User: The target is the CPXCG motif-containing cysteine-rich protein from Serratia.

Target sequence: MTINCRNPRCNAPVERLALVQANVTQTPEFGDWIVDLVLACPECGQQYATALANSDLQPIHSEAYDD

Starting minibinder: SSSPAEVAYFKAKNRDFAEKLAEFLAKKGFSPSSSPEELIRALEAAESGYFRVMAAKIKNEAGVSDDEAKRIVAEVVKAMMRELQ

Predicted starting complex, target first:
């Protein structure tokens, strides 16, 4: 899977953006968390911000594991 | 687009994963000041299923590498450890 860098001076197709930084902030509800991600195009270095909330994480096949 | 009920379920489930990991690490003597690398090593040595599942979910949603996903999990767990203190 590829995506195109949205920097108009780059527009390179890249397989993924590189993680630069992850900061966790909590919401007022039950200490729910949001991860603020800074990602970068590996070709031009343009940074992009996105967020993952704990509600965005979809179930996977093996969720029955316990430690 | 998820329904409100699904959103609530996902939040509770993923919070439970993070809380379980934080409790495990706290019992092992780690703290919110521990480095992400220390936490990852401990979780991998324990062969933690909760760690593996959370990392896989984050990798799927963020499109990052395996190592980057593990680091994000460690940051979430550190934040949870602070809350439990």

Model: Every structure and outcome here is a model's prediction, untested by experiment.

User: The first mutant is K57→L + E61→D. Binder K57 lies against target L57 and forms a salt bridge with target E63, while binder E61 rests on target L52, D56 and L57. How does it fare?

Model: It ranks far lower than the starting design, with no reliable binding arrangement predicted. Leucine cannot form the salt bridge, and aspartate has less reach than glutamate; either could be responsible.

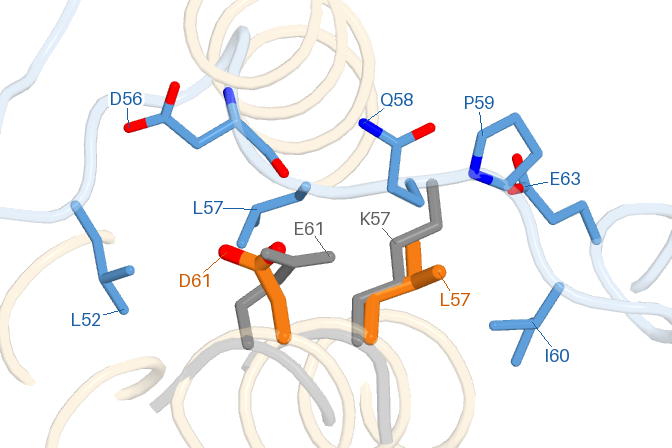
K57→L + E61→D laid onto the earlier pose near target L52, D56, L57 and E63, with old side chains gray, new ones orange and target residues blue. Throughout, dashed lines are the polar contacts of just the one model drawn; the text follows the consensus of the predictions, so the two can differ.

User: What about F17→K + K57→N + E75→D? Besides K57's contacts, binder F17 grazes target E63, and binder E75 grazes target A22 and V24.

Model: This underperforms badly in silico, and the model cannot place it with confidence. Losing the lysine's charge and long stem is again a plausible cause, though replacing F17 could also disturb the binder's fold.

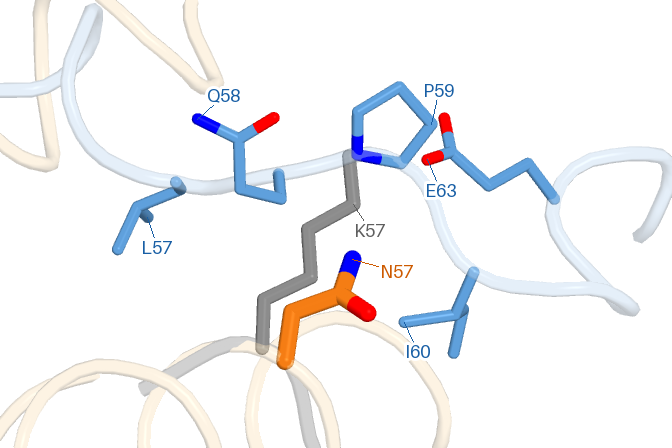
K57→N laid onto the earlier pose near target L57, I60 and E63.

User: Next is M54→E + E61→D. Binder M54, on helix 3 like E61, sits against target W33.

Model: It ranks far lower, without a dependable pose. A carboxylate probably suits the tryptophan's greasy surface poorly. E61→D has now appeared in two poor mutants, but never alone.

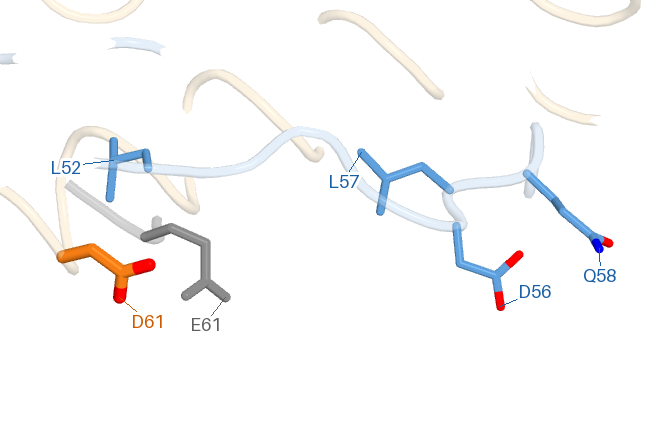
E61→D with target L52, D56, L57 and Q58.

User: And F10→Y + N14→F + V76→I? On helix 1, F10 touches target S55 and P59, and N14 hydrogen-bonds to the backbone of target N54 and L57. On helix 4, V76 touches target W33.

Model: The ranking falls steeply, and no convincing complex emerges. I suspect N14→F most, since phenylalanine adds bulk and cannot make those side-chain hydrogen bonds, but the other mutations may contribute.

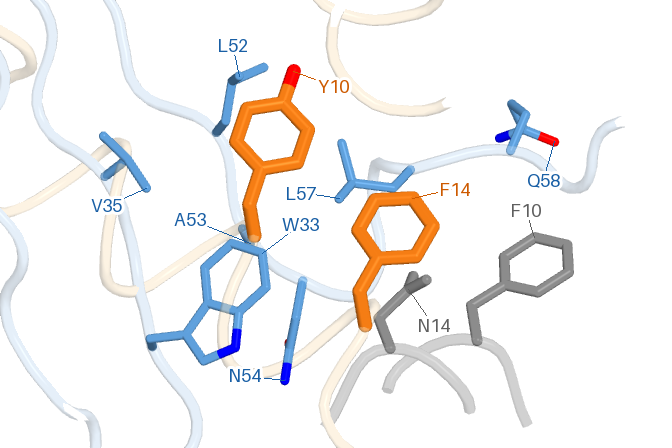
F10→Y + N14→F laid onto the earlier pose near target W33, N54, L57 and Q58.

User: How about A18→E + I58→V? Binder A18 just brushes target W33, and binder I58 leans on target L57.

Model: This ranks far below the incumbent, still the starting design, and its placement is uncertain. Charge beside W33 or a shorter reach toward L57 could each spoil the hydrophobic fit.

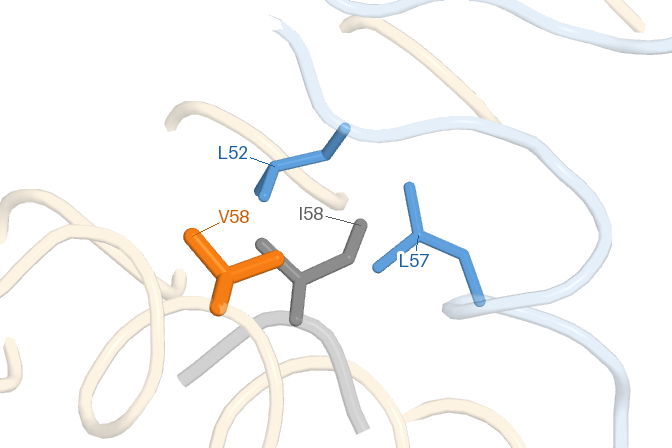
I58→V with target L52 and L57.

User: Consider R15→K + E83→G. Binder R15 lightly touches target G31, W33 and N54, and binder E83 lightly touches target Q26.

Model: It ranks lower. Neither new residue keeps a steady contact, and binder E61 comes away from target D56. These small changes do not clearly explain the result.

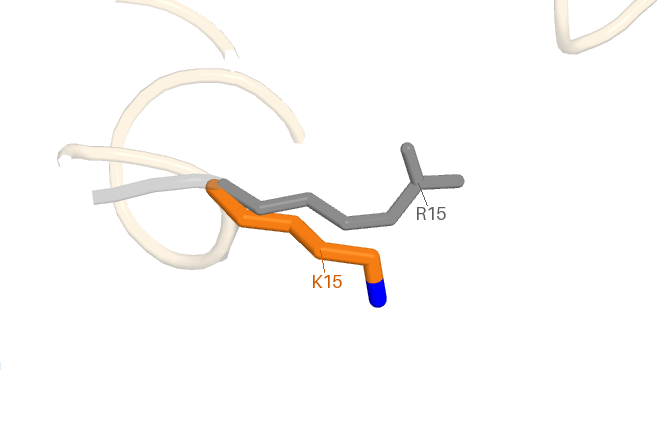
R15→K with the old binder laid onto the new pose and no target residue close enough to draw.

User: What happens with K11→A + R15→P? Binder K11 lies along target D32, N54 and S55, with a salt bridge to D32, and R15 has those same faint contacts.

Model: It underperforms by a wide margin in silico, with no trustworthy pose. Alanine gives up the salt bridge, but proline may be the greater problem, since it would distort helix 1 right beside N14.

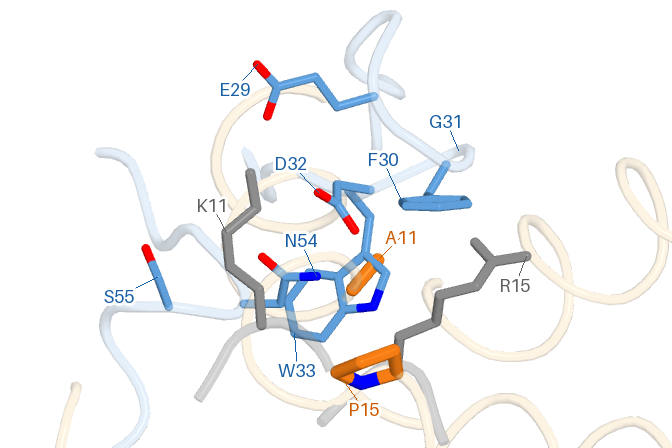
K11→A + R15→P laid onto the earlier pose near target G31, D32, W33, N54 and S55.

User: Now S2→T + E75→Q. Binder S2, in the opening loop, skims target Q58, and E75 skims target A22 and V24.

Model: The mutant ranks lower, and the binder shifts. T2 meets target F30, and Q75 hydrogen-bonds to the backbone of target A22. Binder K11 and N14 also engage target F30, and binder A18 settles on target W33. However, F10 leaves target P59 and K11 leaves target D32, so the new contacts apparently do not make up for the shift.

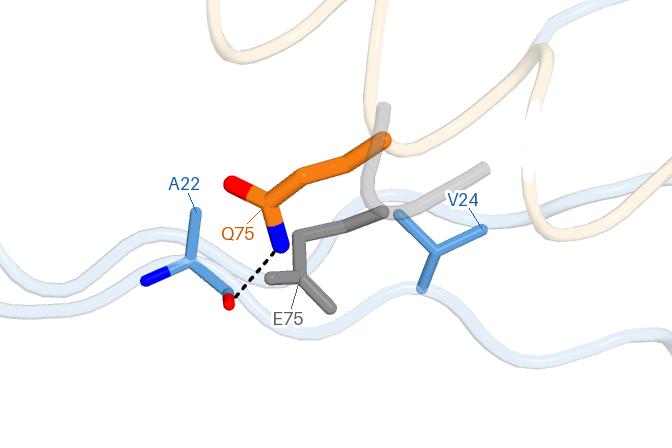
E75→Q with target A22 and V24.

User: And K11→F + V76→G + M80→F? K11 pairs with target D32, V76 rests on target W33, and binder M80 is in faint contact with target Q26 and W33.

Model: It underperforms in silico, and the complex is too uncertain to read contacts from. Glycine likely leaves a gap against W33 and loosens helix 4, though the added rings may also fit poorly.

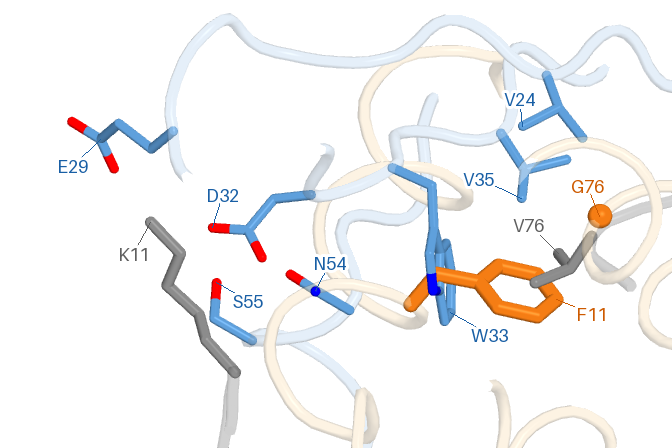
K11→F + V76→G laid onto the earlier pose near target D32, W33, V35 and N54.

User: What about V7→L + A79→W? Binder V7 hardly reaches target S55. Binder A79 touches target V24 and makes a backbone hydrogen bond to target Q26.

Model: This ranks higher and becomes the incumbent, carrying both mutations forward. L7 now rests on target S55, and W79 spreads across target V24, Q26, G31, D32 and W33, although binder N14 packs less against target N54. The large ring probably covers surface that alanine left open, but its effect cannot be separated from the leucine's.

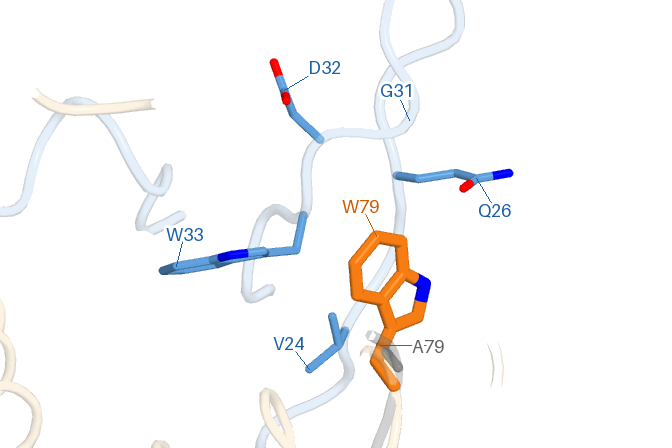
A79→W with target V24, Q26, G31, D32 and W33.

User: From that design, take K11→G + I58→M. K11 still bridges to target D32, and I58 now contacts target L52 as well as L57.

Model: It ranks far lower, with no secure placement. Methionine may fit the two leucines less snugly than isoleucine does. Glycine also removes the lysine's contacts, and this mutant alone cannot say which matters.

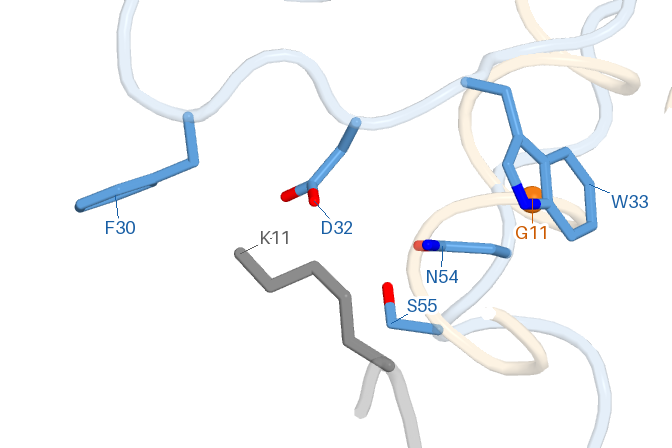
K11→G laid onto the earlier pose near target D32, N54 and S55.

User: How does K11→R + V76→M do? The lysine touches target D32, N54 and S55, and the valine target W33.

Model: It underperforms the incumbent in silico. R11 adds target F30 and a backbone hydrogen bond to target N54 but lacks the salt bridge, while M76 reaches target V35 as well as W33. More contact is not enough here; perhaps methionine crowds a site suited to valine.

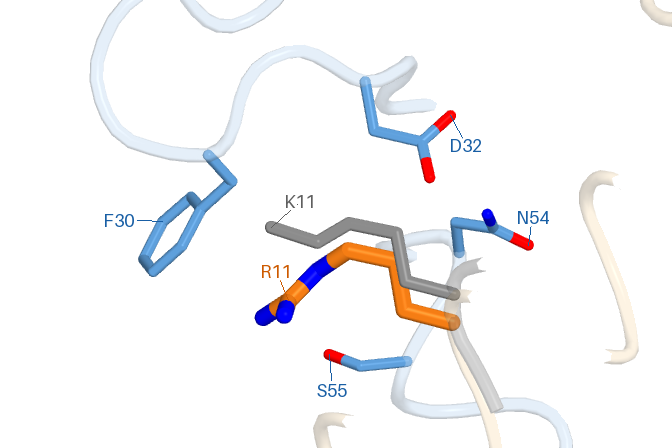
K11→R with target F30, D32, N54 and S55.

User: Next is L7→H + E68→M + W79→I. L7 touches target S55, and W79 covers the patch around target W33. Binder E68, on helix 4, lies on target L19 and hydrogen-bonds to its backbone.

Model: The result is a far lower rank and no credible pose. Methionine is a poor substitute for a hydrogen-bonding carboxylate, and isoleucine covers much less than tryptophan, so both ends of helix 4 may lose their hold. The histidine's role is unclear.

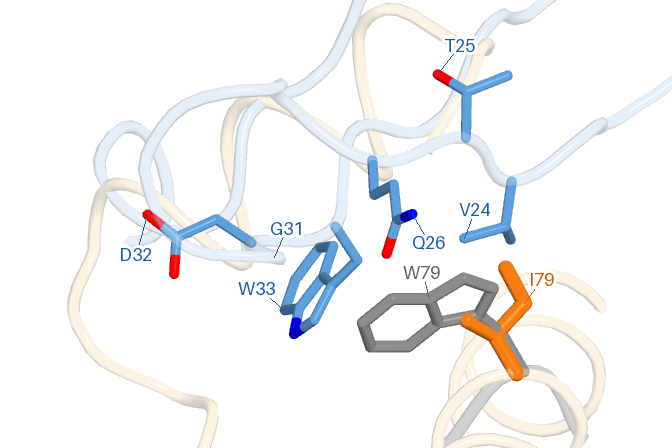
W79→I laid onto the earlier pose near target V24, Q26, G31, D32 and W33.

User: And K11→R + I58→L + N60→R? K11 pairs with target D32, I58 meets target L52 and L57, and binder N60, on helix 3, only grazes target I60.

Model: It outperforms the incumbent in silico, and all three mutations are kept. R60 hydrogen-bonds to the backbone of target Q58 and P59, and R11 keeps the salt bridge this time. Binder L58 touches only target L57, and binder E61 loses target D56. Arginine's reach to exposed backbone carbonyls plausibly explains the gain. Since K11→R also appeared in a lower-ranking mutant, it is no benefit in every setting.

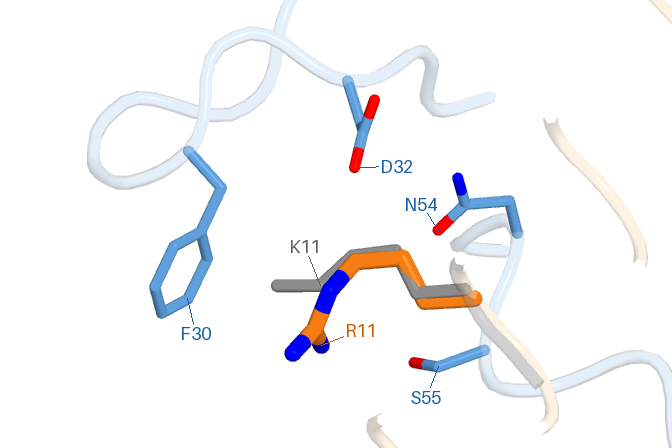
K11→R shown among target F30, D32, N54 and S55.

User: Then R11→G + E68→D. R11 lies along target D32, N54 and S55 and holds the salt bridge, while E68 packs and hydrogen-bonds at target L19.

Model: This ranks higher, so both mutations enter the new incumbent. G11 makes a backbone hydrogen bond to target N54, and D68 preserves both interactions with target L19. Binder K13 gains a salt bridge to target E63. On the other hand, L7 leaves target S55, K57 packs less on target E63, and binder K59 nears the like-charged target R16.

The smaller residues may let the helices settle closer. The bridge to target D32 is evidently dispensable in this design, which casts more suspicion on I58→M in the earlier K11→G mutant, though the backgrounds differ.

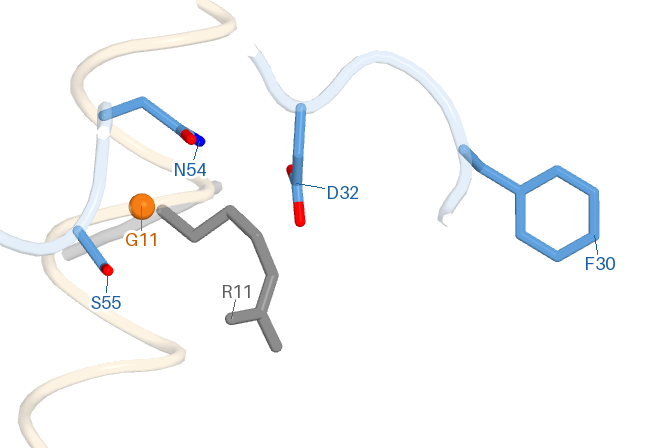
R11→G with target F30, D32, N54 and S55.

User: What about F10→L + E61→W? F10 now touches target S55, Q58 and P59, and E61 target L52 and L57.

Model: It ranks lower. W61 keeps both leucines and adds packing and a backbone hydrogen bond at target D56. But L10 retains only target P59, and binder K57 loses its contact with target Q58. Losing the phenyl ring's coverage may outweigh whatever tryptophan adds.

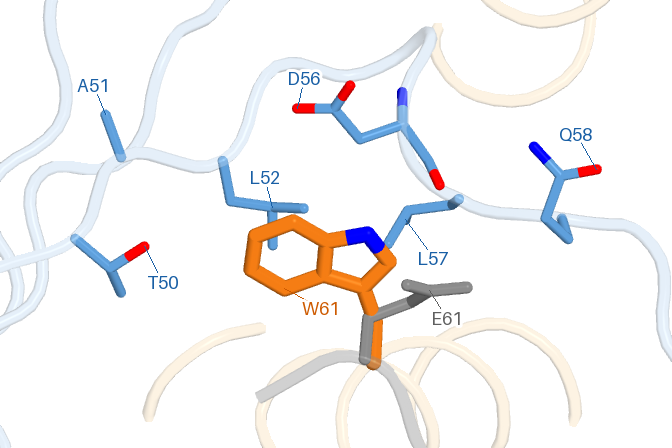
E61→W with target L52, D56, L57 and Q58.

User: Which design is best overall?

Model: The incumbent with V7→L + K11→G + I58→L + N60→R + E68→D + A79→W. It ranks far higher than the start, with a confidently predicted interface.

Final sequence: SSSPAELAYFGAKNRDFAEKLAEFLAKKGFSPSSSPEELIRALEAAESGYFRVMAAKLKREAGVSDDDAKRIVAEVVKWMMRELQ

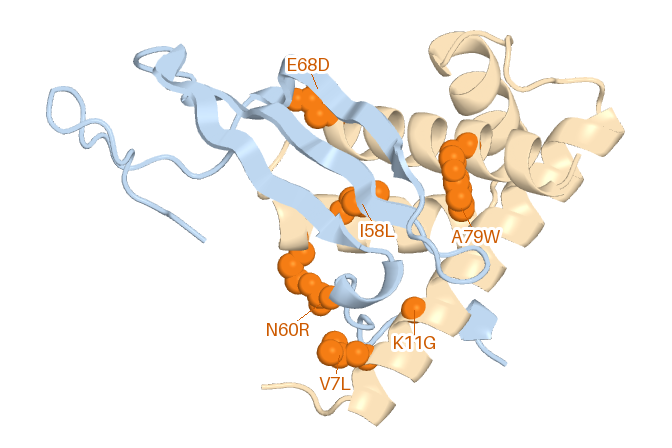
The whole final complex, with the target pale blue, the binder pale orange and side chains that differ from the start as orange spheres.

User: What does this target want from a binder?

Model: The predictions favor hydrophobic cover around target W33, supplied by binder A18, M54, V76 and a broad aromatic at 79. Binder I72 covers target L19, V35 and L37, while binder L58 and the stem of E61 meet target L57, and F10 spans target S55, Q58 and P59.

They also favor polar groups that reach the target's backbone: binder N14 to target N54 and L57, binder R60 to target Q58 and P59, and a carboxylate at binder 68 to target L19. Binder lysines 13 and 57 complement target E63, whereas position 11 can be as small as glycine.

The mutations were never tried singly, so the cautions are inferences. The predictions disfavor acidic residues at binder 18 or 54 beside target W33, proline within helix 1, replacing N14 or K57, and shrinking F10, E61, V76 or W79.